Target, mannose-6-phosphate isomerase: MKNDNFRTALWTGKFLQLTLMSIEDEIGVEMHPNLDQFIRLEQGEGIIMMGDSRDNLNFRRKVRDAYAIIIPAGIWHNLINTGREPIKLYSIYAPPQHPWGTVHETREDAEENH

Starting antibody Fv, with its heavy chain (HC) and light chain (LC) each numbered sequentially: VH: EVQLVESGGGLVQPGGSLRLSCAASGFKFSNYGIHWVRQAPGKGLEWVAGIQGFSGKTYYADSVKGRFTISADTSKNTAYLQMNSLRAEDTAVYYCARNKYSTSSGLEYWGQGTLVTVSS VL: DIQMTQSPSSLSASVGDRVTITCRASQDINMDLAWYQQKPGKAPKLLISWADILQSGVPSRFSGSGSGTDFTLTISSLQPEDFATYYCQQFVNYPWTFGQGTKVEIK

Predicted structure:
């Protein structure tokens, strides 16, 4: 795990984007209407939450290293870190979500996305 | 550092009105829910009202519905509880509190509380 | 509305005892249950969220278990500072509701 940033867009192609993430507390509630997202946890433990609205993430499952998560387009989601160490994961967006070369050092940086 | 500071409590006669404030710092209001929880003297905790920061949706306990209004001013990072038609049973310490995470969760951050006394 | 019922209403125990408090929901709340500790004159402190996730800074002698309708808070070895009232709370549906509380007295 060579990434300590909240998000690093490691590679961006025409159809896929690979990002690395390090999660101290949570990803934060978000939804991507026009892409699917794959997540693989490489380190740590947490709770994945999904639902049809920002206010009701009623699908909730404990996850840990070696777990994979598929988030379909239009599904609200969050990942909560419940362990003592940062969650390390990689994510694939199809198609790409973030500008080429994006780096967010902290979750707050990602939220301030200006 | 997340901080919540309540103000506006005091003595009021039955049928009167009072407005509580919850000044928040250390987080963006639009990312979290703010809740009011009260505790009558010698009694347990009662959730009173909540506002979701992103949507602005509001929710109320049946005991206060129609009499209390929760609101927020994001420019001042402050939530309010407008209490009308107050009754003796509304006498309590009122806490404002925030979810720990941006999704529904337990309430991690609490103010110190403000006392509301409804008495003739 | 979802009713939360705690048992017992109060208990007395000695330092070092294992203490168990139960909380029952009137309908399925999945794992959306929190436990709080409240000492006299203080705001409540979150101990556990999502039934069994211990919060940062909370001693490991505290643990939670359960899902659905039946939940348990356990203190594995009671300490003098654990004298307090404990509340469970559901956060699955509005209005959110608390249990009536369990007062733990050290004897």
């Amino acid at each position: 795990m060579k990434n300590d940033n909240f998000r690093t867009a490691l590679w961006t192609g025409k159809f896929l984007q690979l990002t690395l993430m390090s999660i101290e507390d949570e990803i934060g509630v978000e939804m991507h209407p026009n892409l699917d997202q794959f997540i693989r946890l490489e380190q740590g433990e947490g709770i994945i939450m999904m639902g049809d609205s920002r206010d009701n993430l009623n699908f909730r499952r404990k996850v840990r290293d070696a777990y994979a998560i598929i988030i379909p387009a239009g599904i609200w989601h969050n990942l909560i870190n419940t362990g003592r160490e940062p969650i390390k994961l990689y994510s694939i967006y199809a198609p790409p979500q973030h500008p080429w070369g994006t780096v967010h050092e902290t979750r707050e940086d990602a939220e301030e996305n200006h | 550092e997340v901080q919540l500071v309540e103000s506006g409590g005091g003595l009021v006669q039955p049928g009167g009105s009072l407005r509580l404030s919850c000044a928040a710092s250390g987080f963006k209001f639009s990312n979290y829910g703010i809740h009011w929880v009260r505790q009558a003297p010698g009694k347990g905790l009662e959730w009173v009202a909540g506002i979701q920061g992103f949507s602005g949706k509001t929710y109320y306990a049946d005991s206060v519905k129609g009499r209390f209004t929760i609101s927020a001013d994001t420019s001042k990072n402050t939530a309010y509880l407008q209490m009308n038609s107050l009754r003796a049973e509304d006498t309590a310490v009122y806490y404002c509190a925030r979810n720990k995470y941006s999704t529904s969760s337990g309430l991690e951050y609490w103010g110190q509380g403000t006392l509301v006394t409804v008495s003739s | 509305d979802i009713q939360m019922t705690q048992s017992p209403s109060s208990l007395s125990a000695s330092v070092g005892d294992r203490v168990t408090i139960t909380c029952r929901a009137s309908q399925d709340i999945n794992m959306d249950l929190a436990w709080y500790q409240q000492k006299p004159g203080k705001a409540p402190k979150l101990l556990i969220s999502w039934a069994d996730i211990l919060q940062s800074g909370v001693p490991s002698r505290f643990s939670g278990s359960g899902s659905g309708t039946d939940f348990t808070l356990t203190i594995s070895s009671l300490q003098p500072e654990d004298f307090a009232t404990y509340y469970c709370q559901q956060f699955v549906n509005y209005p959110w509701t608390f249990g009536q509380g369990t007062k733990v007295e050290i004897k």

All structures and changes in binding here are computed predictions, not measurements.

HC Gln52 rests against target Asp55, and LC Trp50 against target Ile47, Met49 and Ile80. Do HC Q52H and LC W50R give the target a stronger partner than the starting design?

Prediction: No, a far weaker one, and both edits are dropped. The antibody cannot be placed reliably on the target. Putting a charge where tryptophan covers a hydrophobic patch is the likely cause, though the edits are not tested separately.

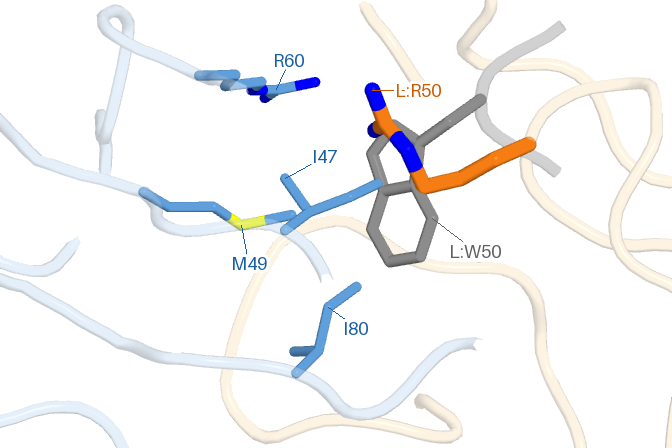
LC W50R with target Ile47, Met49, Arg60 and Ile80, showing the old side chain in gray, the new in orange and target residues in blue. In every panel, a dashed line is a polar contact in that particular model; only those that persist from model to model count as bonds in the text.

HC Thr103 sits among target Val29, Met49, Leu57 and Asn78. How does HC T103S affect the thermodynamic favourability of binding?

Prediction: It goes up, making this the best design so far. Serine keeps the Met49 and Leu57 contacts, leaves Val29 and hydrogen-bonds to Asn78. Losing a methyl group may let the hydroxyl settle into a better position.

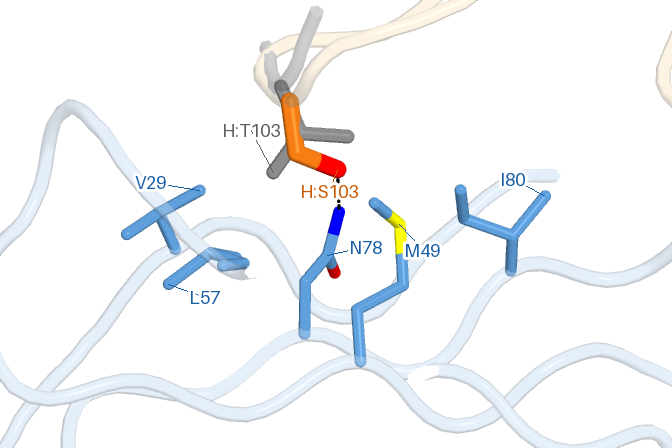
HC T103S with target Val29, Met49, Leu57 and Asn78.

HC Ser103 now touches target Met49 and Leu57 and bonds to Asn78. Would HC S103Y be worth keeping?

Prediction: No, binding declines, so serine stays. Tyrosine reaches more target residues and hydrogen-bonds to the Leu57 backbone, but loses Asn78, while HC Gln52 and Ser55 let go of target Asp55. The ring probably needs more room than the site offers.

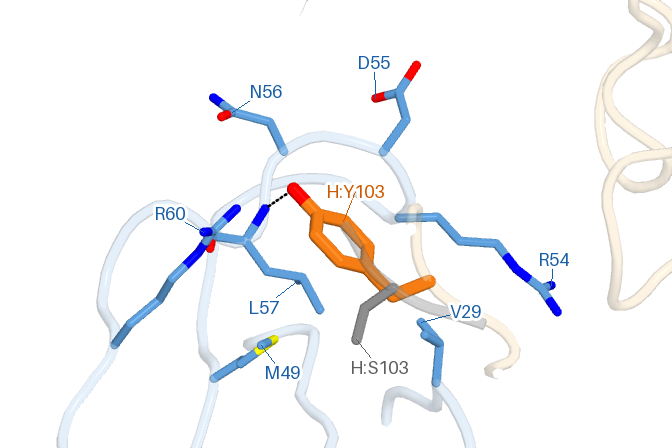
HC S103Y with target Val29, Met49, Asp55 and Leu57.

HC Ser102 hydrogen-bonds to target Glu26 and the backbone of Val29. Claim: HC S102T improves on the best design so far. Agree or disagree?

Prediction: Disagree; it is about equal and is not adopted. Threonine preserves those bonds and adds packing against Glu26. The shared hydroxyl seems to matter more than the added methyl.

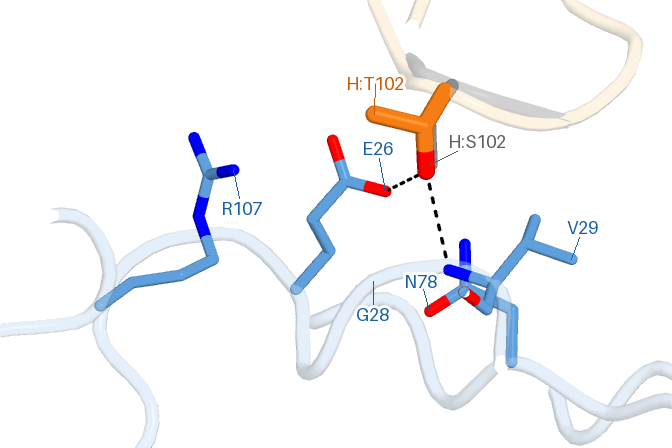
HC S102T with target Glu26, Gly28 and Val29.

HC Gln52 contacts target Asp55, and HC Phe54 lies against target Arg54. Is a design with HC Q52Y and F54D worth pursuing?

Prediction: Not for binding, which is essentially unchanged. The tyrosine touches both target residues and the aspartate forms a salt bridge with Arg54. However, HC Asn31 and Ser55 lose their hydrogen bonds to this loop, so gains and losses may cancel. Neither edit is kept.

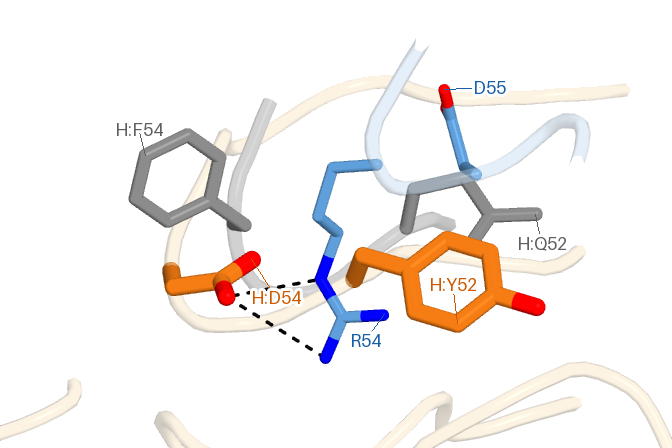
HC Q52Y and F54D with target Arg54 and Asp55.

HC Lys28 only grazes target Glu111, while LC Asp32 forms a salt bridge with target Arg60. Could you check whether HC K28T with LC D32V makes a stronger partner?

Prediction: No, a weaker one, and the pair is set aside. HC Thr28 makes no lasting contact, and LC Val32 touches Arg60 without pairing with its charge. Depriving that arginine of a polar partner is a plausible cost, although the HC edit may contribute.

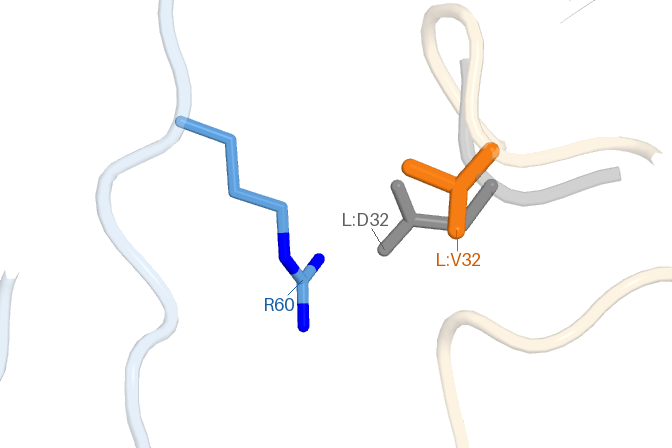
LC D32V with target Arg60.

HC Tyr101 leans on target Glu26 and Ile80, and HC Ser102 bonds to target Glu26 and Val29. What do HC Y101G and S102T do to the favourability of binding?

Prediction: It goes down, so neither is retained. Threonine maintains the hydrogen bonds, but glycine loses Ile80 and scarcely reaches Glu26. Since S102T alone is neutral, the likely cause is Y101G, which removes the ring's packing and may loosen the loop.

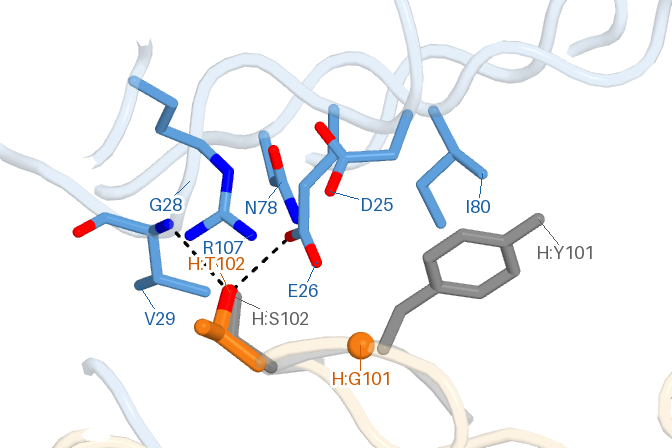
HC Y101G and S102T with target Glu26, Val29 and Ile80.

HC Phe54 meets target Arg54, and HC Ser55 hydrogen-bonds to target Asp55. If HC F54Y and S55G were adopted, would they be worth keeping?

Prediction: Not especially; binding barely changes, and they are left out. Tyrosine meets Arg54 as phenylalanine does, while glycine has no stable contact. The serine's bond appears dispensable here, perhaps because water can replace it.

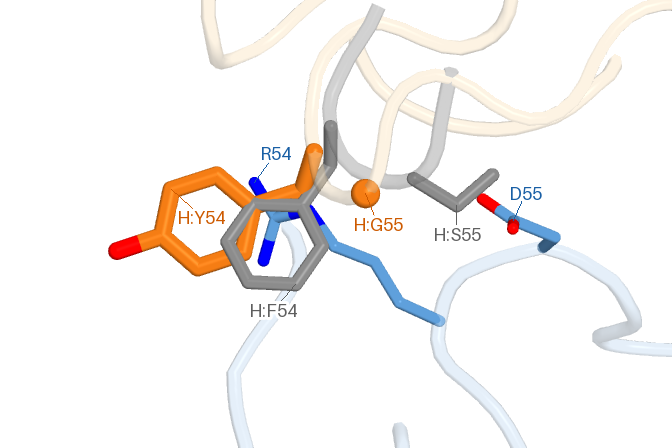
HC F54Y and S55G with target Arg54 and Asp55.

HC Ser102 bonds to target Glu26 and Val29, and LC Asp32 pairs with target Arg60. Claim: HC S102T with LC D32S beats the best design so far. Agree or disagree?

Prediction: Agree, it binds better, and both edits join HC T103S. HC Thr102 holds Glu26 but loses the Val29 bond. LC Ser32 replaces the salt bridge with a hydrogen bond, and new bonds link LC Asn30 and HC Tyr101 to the target backbone at Arg60 and Asn81, respectively. With S102T neutral alone, the gain likely comes from D32S or the combination; a smaller polar residue may allow a closer fit.

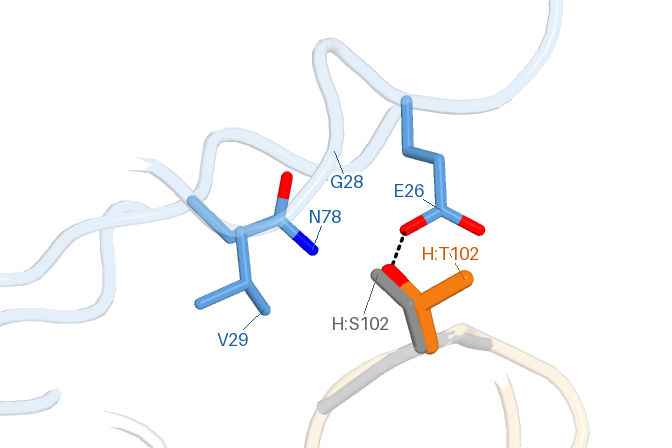
HC S102T with target Glu26, Gly28 and Val29.

LC Ser32 hydrogen-bonds to target Arg60, and LC Ile53 touches target Thr82. Is the design with LC S32I and I53L worth pursuing?

Prediction: No, it binds far worse and is discarded. Leucine still touches Thr82, but LC Ile32 leaves Arg60 for target Asn58, and the backbone bonds to Arg60 and Asn81 disappear. Together with the valine result, this suggests that branched hydrophobic residues suit LC position 32 poorly, though neither is tested alone.

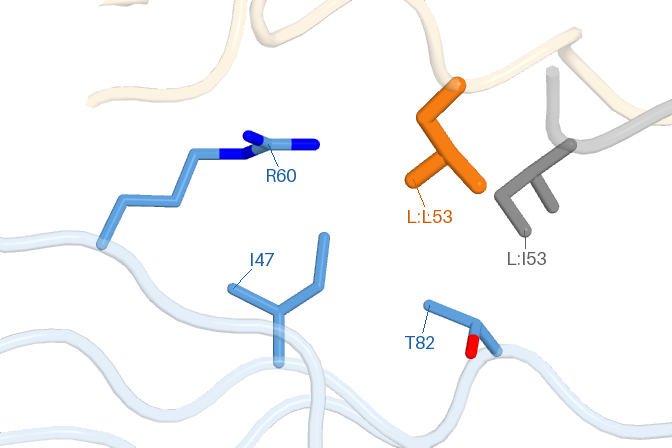
LC I53L with target Ile47, Arg60 and Thr82.

HC Asn31 just brushes target Glu111, and LC Leu54 has no regular contact with the target. Do HC N31R and LC L54I make a stronger partner than the best design so far?

Prediction: No, an equivalent one, so neither is carried forward. The arginine forms a salt bridge with Glu111, and the isoleucine stays out of contact. The new charge pair may only repay the cost of shedding water and ordering a flexible side chain.

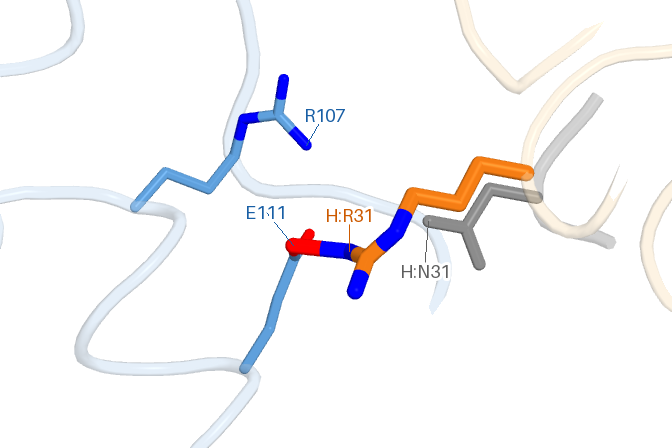
HC N31R with target Arg107 and Glu111.

HC Ser55 now only skims target Arg54 and Asp55, while HC Ser103 touches target Met49 and bonds to Asn78. How is the favourability of binding affected by HC S55T and S103R?

Prediction: It falls sharply, and both serines stay. No trustworthy bound structure emerges, so contacts cannot explain the loss. Given the tyrosine result, a bulky arginine at HC position 103 is the likelier cause.

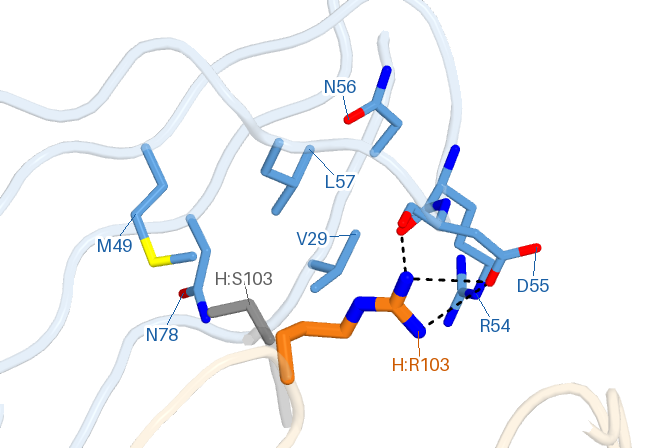
HC S103R with target Val29, Met49, Leu57 and Asn78.

With HC Ser103 still against target Met49 and bonded to Asn78, would HC S103N be worth keeping?

Prediction: No, binding declines, and serine remains. Asparagine also bonds to Asn78, but exchanges Met49 for target Leu57, and LC Asn30 and Met31 lose contacts. Even a modest increase in size seems to disturb the wider fit.

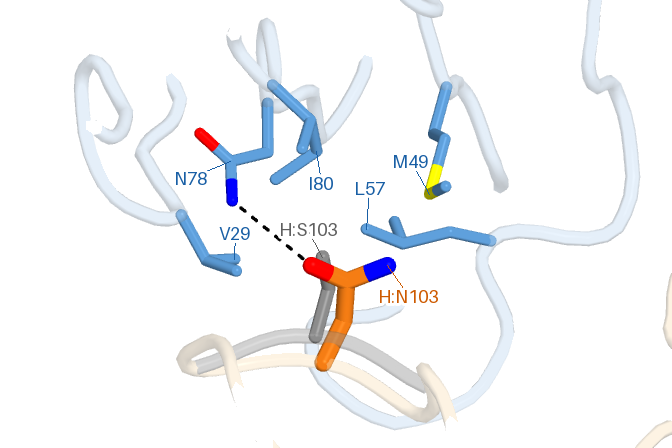
HC S103N with target Met49, Leu57 and Asn78.

HC Gln52 touches target Asp55, and LC Met31 lies across target Ile47, Arg60, Arg61 and Lys62. Claim: HC Q52H with LC M31F is a better binder than the best design so far. Agree or disagree?

Prediction: Agree, it binds better, and both edits are kept. Histidine adds a hydrogen bond to Asp55, which HC Phe54 now touches too. LC Phe31 covers the same residues as methionine, perhaps more snugly with its rigid ring. Either edit, or both, could supply the gain.

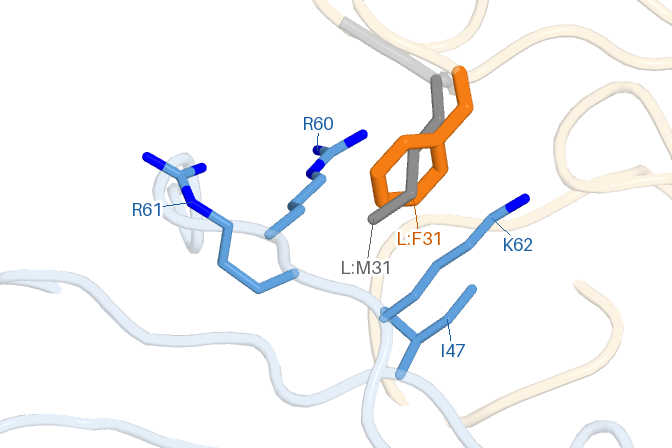
LC M31F with target Ile47, Arg60, Arg61 and Lys62.

Which design comes out best overall?

It carries HC Q52H, S102T and T103S with LC M31F and D32S. It is predicted to bind far better than the start, and its interface is modelled with confidence.

Its sequence: VH: EVQLVESGGGLVQPGGSLRLSCAASGFKFSNYGIHWVRQAPGKGLEWVAGIHGFSGKTYYADSVKGRFTISADTSKNTAYLQMNSLRAEDTAVYYCARNKYTSSSGLEYWGQGTLVTVSS VL: DIQMTQSPSSLSASVGDRVTITCRASQDINFSLAWYQQKPGKAPKLLISWADILQSGVPSRFSGSGSGTDFTLTISSLQPEDFATYYCQQFVNYPWTFGQGTKVEIK

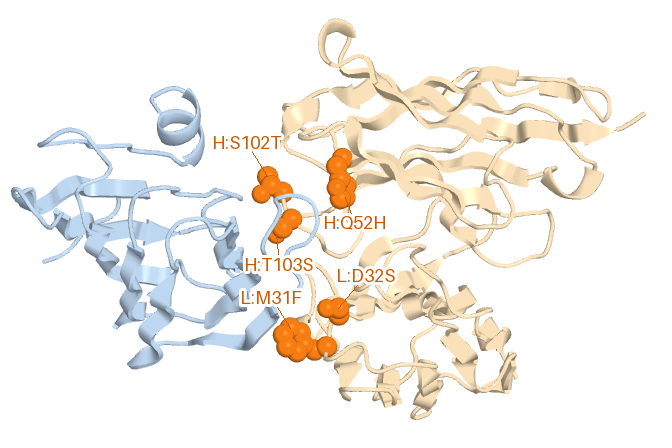
The final complex, with the target in pale blue, the antibody in pale orange and side chains that differ from the start as orange spheres.

What does this target want from a binder?

In the third HC binding loop, the predictions favour a tyrosine at 101 against target Glu26 and Ile80, a hydroxyl at 102 for Glu26, and a small serine at 103 that fits beside Met49 and bonds to Asn78. The target's Arg54 and Asp55 accept more varied partners, with histidine at HC 52 and phenylalanine at HC 54 in the best combination.

On the LC, they favour hydrophobic cover from Phe31 over target Ile47 and from Trp50 over target Ile47, Met49 and Ile80, plus a small polar residue at 32 for target Arg60. LC Asp52 pairs with target Lys62, though its importance is untested.

The predictions argue against larger residues at HC 103 and glycine at HC 101. Less certainly, since the edits come in pairs, they also disfavour arginine at LC 50 and valine or isoleucine at LC 32. Designs with added salt bridges show no computed gain, so close fit and well-placed hydrogen bonds look more useful here than extra charge.